Student: Which surface of the target does this binder cover?

Tutor: It covers a helix and a neighbouring strand of a Flavobacterium protein containing a response regulator receiver domain. The patch mixes aromatic, aliphatic and charged side chains. All structures and binding outcomes here are computed predictions, not experimental measurements.

Student: The target sequence is: MNKNFIVVDDDSVNNLICRKVIKLVFPEADVLTFTNPEKALLFIKSIYTYSPGKTTIVLLDINMPILSGWDFLEEFEGFDTDVKERLKIYMLSSSTDQLDKDRANENKNVRGYIEKPLCKDSIAKIVF

The starting minibinder, 81 residues long, is: SMTNRELVAEIGGYLSAYMNGKATKDEFKELKRLMKKLGKRLGVDDSVLDTVSDDDYKYTEEVSNKLVDLYIALVAKYDSQ

Folding the sequences together gives this model.
Amino acid sequence: MNKNFIVVDDDSVNNLICRKVIKLVFPEADVLTFTNPEKALLFIKSIYTYSPGKTTIVLLDINMPILSGWDFLEEFEGFDTDVKERLKIYMLSSSTDQLDKDRANENKNVRGYIEKPLCKDSIAKIVF
Amino acid sequence: SMTNRELVAEIGGYLSAYMNGKATKDEFKELKRLMKKLGKRLGVDDSVLDTVSDDDYKYTEEVSNKLVDLYIALVAKYDSQ
């Protein structure tokens, strides 16, 4: 049974690092990466509406130009409930700002907050 | 034969396998065939597929972006029916 991950980060280097770290912990994991959060939203909506899917972990960067991680979450809130239930979102950030952590904790679609750079311990603690 | 909804689902599955670097050459050819079939049925411009050879089954971000863009367009047209 494959673990499924989607990484949304406008920095392609961070996406590569995340893929490598995830595969070190879960060698058989499926990992999709997106540098464009608008494209990620459209893809997720399309795939999860029409293809019955496995629970998927989303690692979502906060600071992205044009459409931030917070803007992404606002758009995601409008998705159908059956789509949203299959996606477990973790915010991914360089920031240790308590306001960002508090904001993440207050969003019911957010399962956690992970500091960059992603490490094996953070991935190992994710609950599927 | 497959319905348009079944085509959307199958294309999504093949596309996901390609994006994860797990598509065989035969699976990649099938992805392109299904995308072209649905594009013809829905009247969606699928000419981007002319720029993607069967040997492009080895994942690249460039090809992935082309195929994801086409997939999004196909689903948008299907949803509008």

What does the first round's substitution, V75L in the binder's fourth helix, do?

Tutor: Predicted binding is greatly reduced. Val75 rests against the target's Ser46 and Tyr50, whereas the leucine variant cannot be placed reliably. The longer side chain may not fit against that helix. The starting design remains the parent, the best so far, on which the next variant is built.

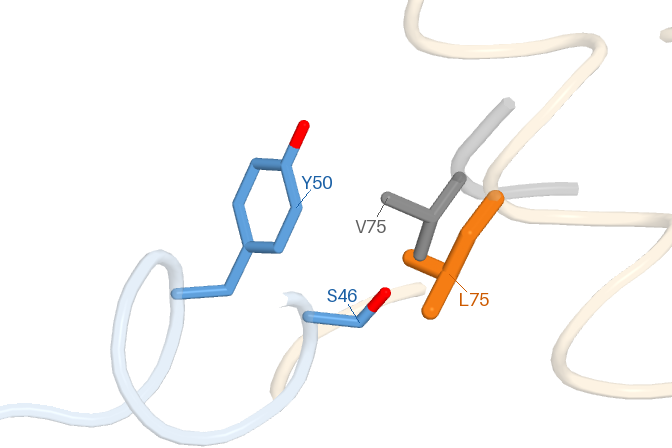
V75L beside target Ser46 and Tyr50, with the old side chain gray, the new one orange and target residues blue. Throughout, dashed lines are the polar contacts of just the one model drawn; the text counts only contacts that most of the models share.

Student: What about M19V, in the first helix?

Tutor: It ranks far worse. Met19 lies across the target's Leu32, Phe34 and Phe43, and with valine no dependable complex emerges. A short, branched side chain probably cannot span this hydrophobic patch.

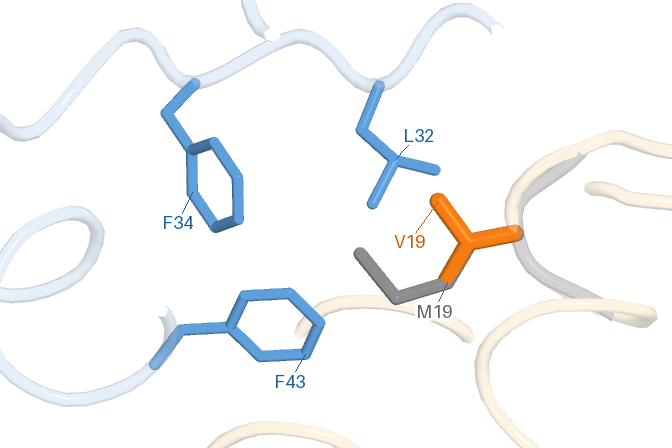
M19V overlaid on the parent's pose, with target Leu32, Phe34 and Phe43.

Student: And Y78W, in the fourth helix?

Tutor: It is predicted to be very damaging. Tyr78 leans on the target's Tyr50, and tryptophan leaves the binder's placement uncertain. Although still aromatic, its double ring may be too large here.

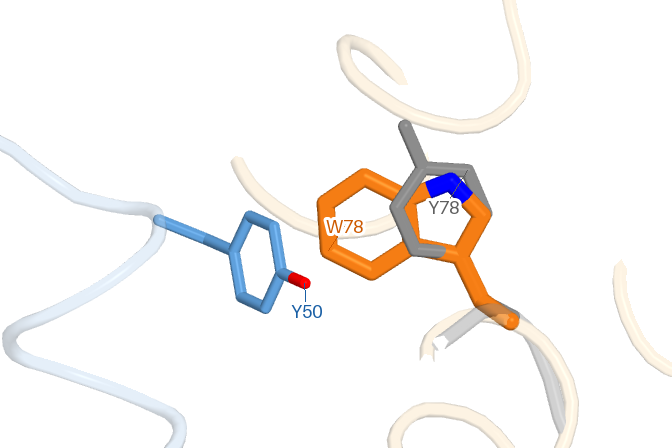
Y78W overlaid on the parent's pose, with target Tyr50.

Student: How do E10D and N20A fare together in the first helix?

Tutor: Predicted binding is improved, and both carry forward into the new parent. Position 10 has no lasting target contact with either side chain. Asn20 touches the target's Asp30 and Leu32 and hydrogen bonds to the Val31 backbone, while Ala20 keeps only the Asp30 contact. Elsewhere, binder Leu15 gains target Phe43, and binder Ile72 replaces Val68 against target Lys39. A smaller residue may let the helices settle differently, but neither substitution can be credited alone.

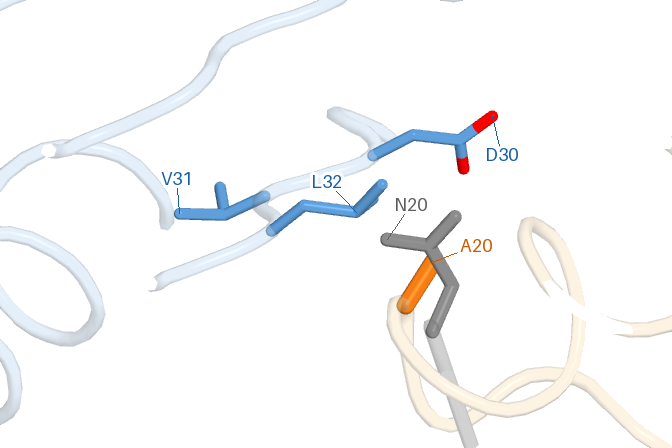
N20A with target Asp30, Val31 and Leu32.

Student: What happens with A20E at that same position?

Tutor: It is expected to reduce affinity sharply. Ala20 sits against the target's Asp30, and the glutamate variant has no trustworthy placement. Extra bulk and a negative charge beside that aspartate are plausible causes.

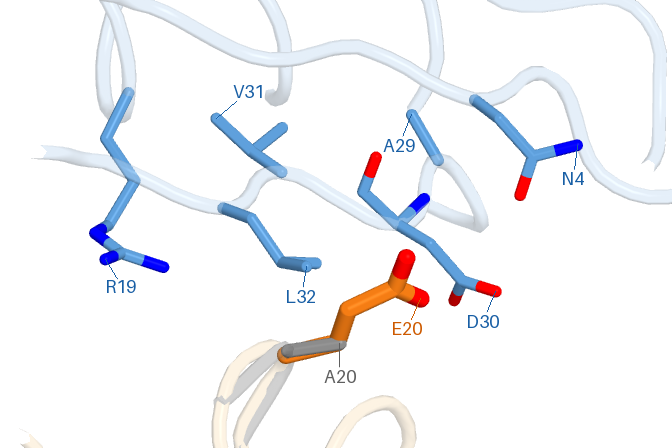
A20E overlaid on the parent's pose, with target residues including Asp30, Val31 and Leu32.

Student: What about R5I in the first helix with D79W in the fourth?

Tutor: The pair ranks far worse. Arg5 and Asp79 both touch the target's Tyr50, with Asp79 also hydrogen bonding to it. The variant's binding mode is unresolved. Losing polar partners around that tyrosine may matter, though either substitution could be responsible.

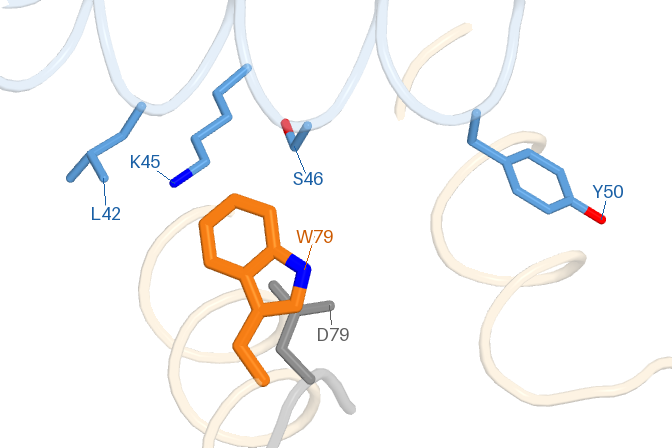
D79W with target Leu42, Lys45, Ser46 and Tyr50.

Student: And D69N, in the fourth helix?

Tutor: Predicted binding is essentially unchanged, so the parent stays. The salt bridge from Asp69 to the target's Lys39 becomes a hydrogen bond from Asn69. This suggests that a neutral polar partner is enough for that lysine.

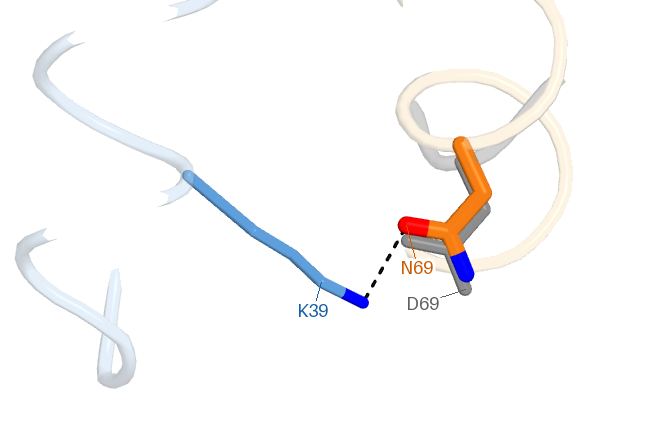
D69N with target Lys39.

Student: How does A9K, in the first helix, compare?

Tutor: It is predicted to impair binding severely. Ala9 makes a backbone hydrogen bond to the target's Ser51. Lys9 keeps it and adds contact with target Tyr50 and Ser51, so the contacts do not explain the loss. Touching more of the target need not improve a design.

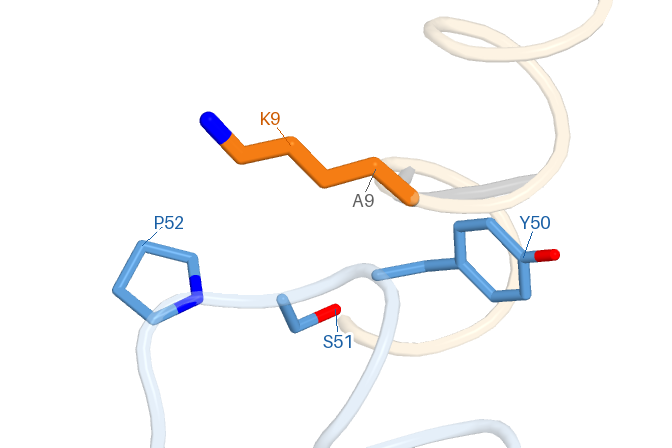
A9K with target Tyr50, Ser51 and Pro52.

Student: What does K22L do in the loop after that helix?

Tutor: Predicted binding is much reduced. Lys22 lies against the target's Asp30, forms a salt bridge with it and hydrogen bonds to the Glu28 backbone. Leucine only grazes Asp30. Binder Val68 regains target Lys39, but that apparently cannot make up for losing the charged amino group.

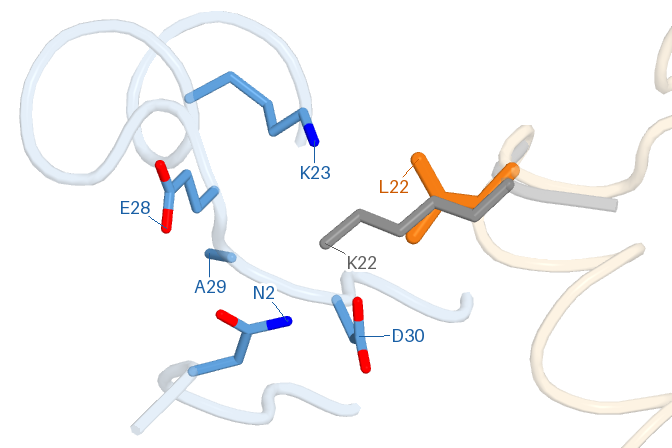
K22L with target residues including Glu28, Ala29 and Asp30.

Student: Back in the first helix, what about A9M?

Tutor: It ranks far below the parent. Ala9 has its backbone bond to target Ser51, while the methionine variant gives no reliable arrangement to inspect. Since charged and nonpolar replacements both fare badly, size may be the difficulty.

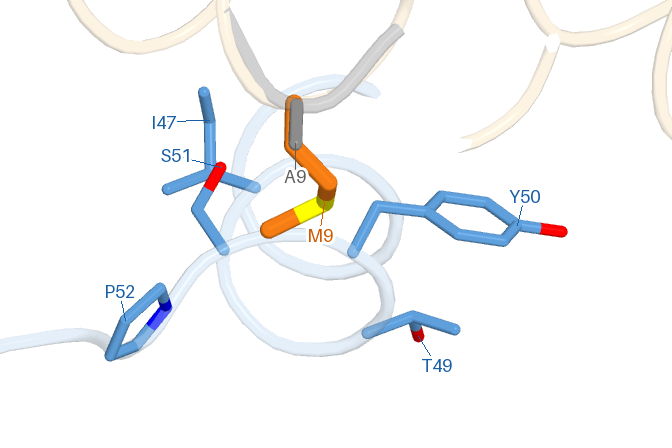
A9M overlaid on the parent's pose, with target residues including Ile47, Tyr50 and Ser51.

Student: And the round with M19E?

Tutor: A large loss of affinity is expected. Of methionine's target partners, Glu19 keeps Leu32 and loses Phe34 and Phe43. A carboxylate is a poor match for those ring faces. Together with M19V, this suggests that the position needs both reach and hydrophobicity.

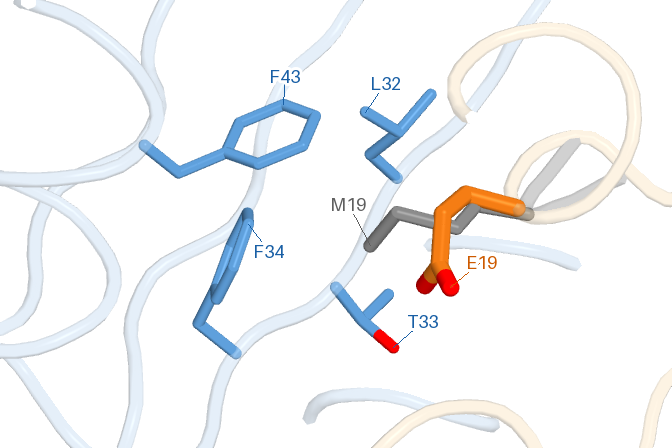
M19E with target Leu32, Thr33, Phe34 and Phe43.

Student: What comes of combining A9I and L15F in the first helix?

Tutor: The combination is predicted to be highly damaging. In the parent, Ala9 bonds to target Ser51 and Leu15 meets target Phe43, but the variant cannot be positioned with any certainty. Isoleucine fits the idea that position 9 dislikes bulk, although the larger Phe15 could also contribute.

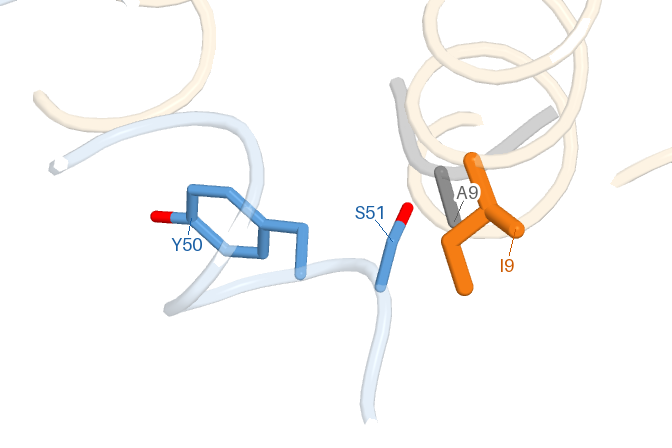
A9I with target Tyr50 and Ser51.

Student: How about R5N with A20H, in the same helix?

Tutor: Predicted binding is strongly reduced. Asn5 only brushes the target's Tyr50, where Arg5 rests against it. His20 keeps target Asp30 and adds Leu32, and binder Val68 gains target Phe43. However, binder Leu15 loses Phe43, Met19 loses Phe34, and Lys22 loses its bond to the target's Glu28 backbone. Histidine may nudge the helix out of place, but its effect cannot be separated from that of Asn5.

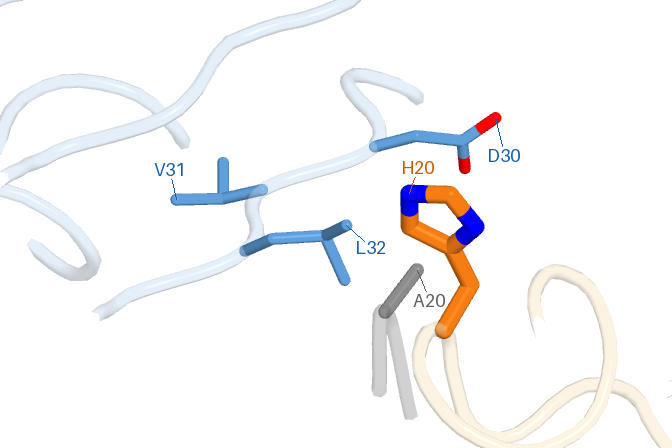
A20H with target Asp30, Val31 and Leu32.

Student: What does S64G do in the fourth helix?

Tutor: It ranks far worse. Ser64 makes no consistent target contact, yet the glycine variant has no convincing bound arrangement. Contacts offer no explanation, though glycine's flexibility may destabilize the helix.

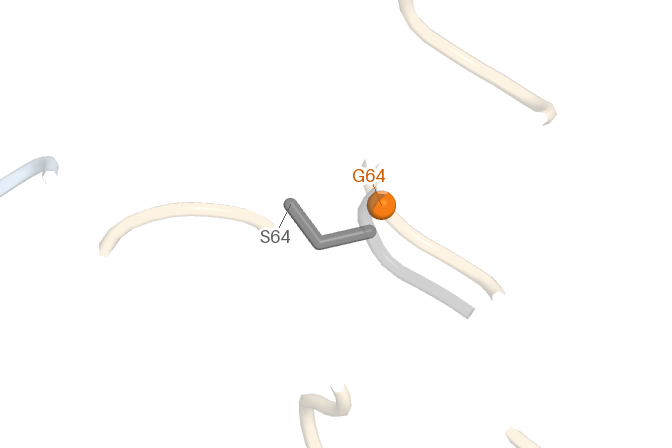
S64G, with no target residue near enough to draw.

Student: And G12V, in the first helix?

Tutor: It is predicted to impair binding greatly. Gly12 just skims the target's Ile47, and with valine the binder's position becomes unclear. Having no side chain probably permits a close approach that valine obstructs.

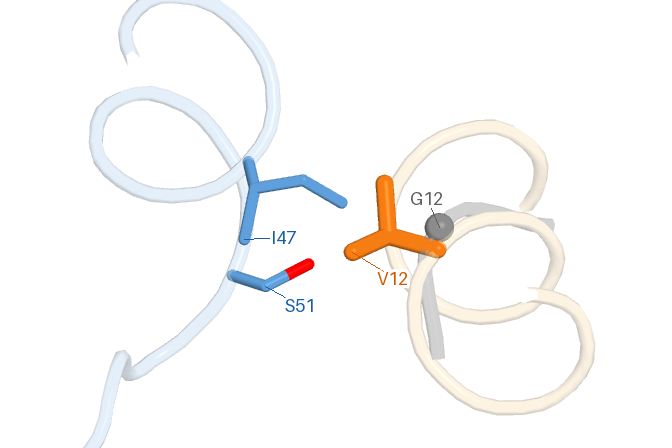
G12V overlaid on the parent's pose, with target Ile47 and Ser51.

Student: What about I72L, in the fourth helix?

Tutor: It is expected to enhance affinity, and this variant becomes the parent. Leu72 touches the same target residues as Ile72, Lys39 and Leu42, while binder Met19 gains a backbone hydrogen bond to target Arg19. Moving the side chain's branch point may improve the fit and subtly adjust how the binder sits.

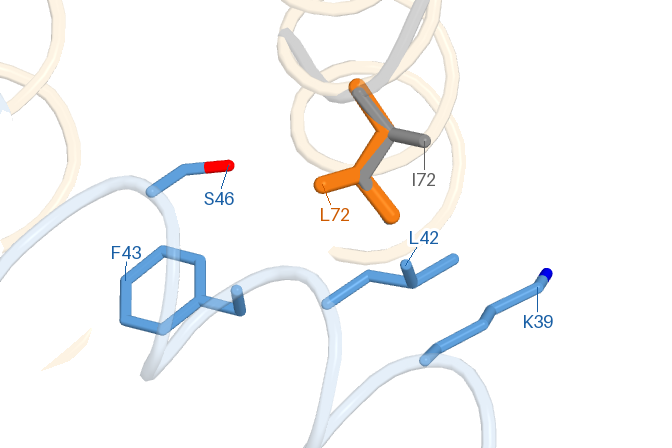
I72L with target Lys39, Leu42, Phe43 and Ser46.

Student: How do A20D and K22W, in the first helix and following loop, fare?

Tutor: They rank far worse, and the binder adopts a different pose. Asp20 leaves alanine's partner, target Asp30, to touch Phe34 and hydrogen bond with Thr35 and the backbones of Thr35 and Asn36. Trp22 loses lysine's links to target Glu28 and Asp30 and scarcely reaches Thr33. Adding an acid while removing a positive charge may disfavor the original site beside Asp30.

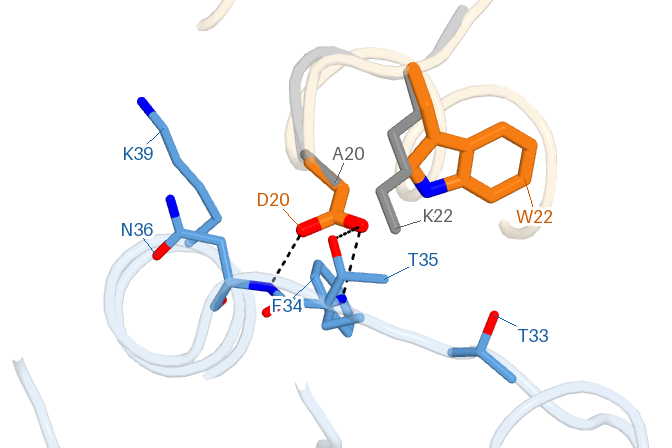
A20D and K22W, with the parent laid onto the variant's pose, beside target Thr33, Phe34, Thr35, Asn36 and Lys39.

Student: And Y59V in a loop, with E61N in the fourth helix?

Tutor: The pair is predicted to be tolerated, ranking about level with the parent, which is retained. Tyr59 lightly touches target Arg19 and Thr33, and Glu61 grazes target Ser12 and Thr35. Neither replacement holds a contact. Binder Val68 gains target Lys39 and Phe43, while Met19 loses its bond to target Arg19 and Leu72 loses Lys39. These shifts may offset each other, and both substituted positions appear peripheral.

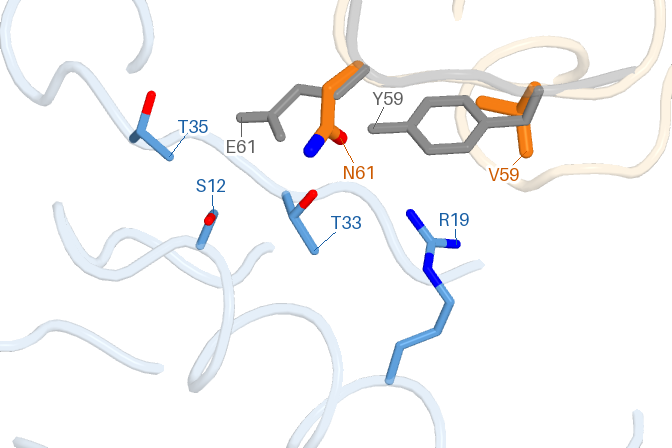
Y59V and E61N with target Ser12, Arg19, Thr33 and Thr35.

Student: Which design ranks best overall?

Tutor: The one carrying E10D, N20A and I72L. It ranks far better than the start, and its interface is predicted with confidence. Its sequence is: SMTNRELVADIGGYLSAYMAGKATKDEFKELKRLMKKLGKRLGVDDSVLDTVSDDDYKYTEEVSNKLVDLYLALVAKYDSQ

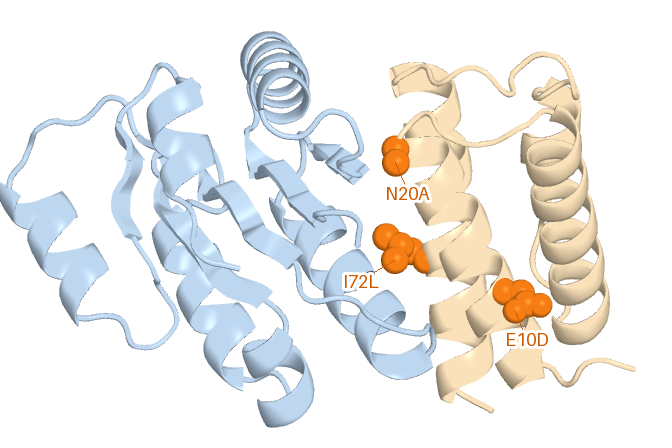
The whole final complex, with the target pale blue, the binder pale orange and side chains that differ from the start as orange spheres.

Student: So what does this target want from a binder?

Tutor: The predictions favor a closely fitted hydrophobic center with polar partners at its edges. Binder Met19 supplies a long, flexible, nonpolar side chain for target Leu32, Phe34 and Phe43. Binder Leu15 and Tyr71 also cover Phe43, though no variant isolates their roles, and leucine is preferred to isoleucine at 72. The target's Tyr50 is surrounded by binder Arg5, Val8, Val75, Tyr78 and Asp79, where enlarging 75 or 78 is strongly disfavored.

At the edges, the predictions favor lysine at binder position 22 for target Asp30 and the Glu28 backbone, and accept either aspartate or asparagine at 69 for target Lys39. They also favor small residues along the first helix: Ala9, Gly12 and Ala20. They argue against bulk at those positions, an acid at 19 or 20, a short branched residue at 19, and glycine at 64 in the fourth helix.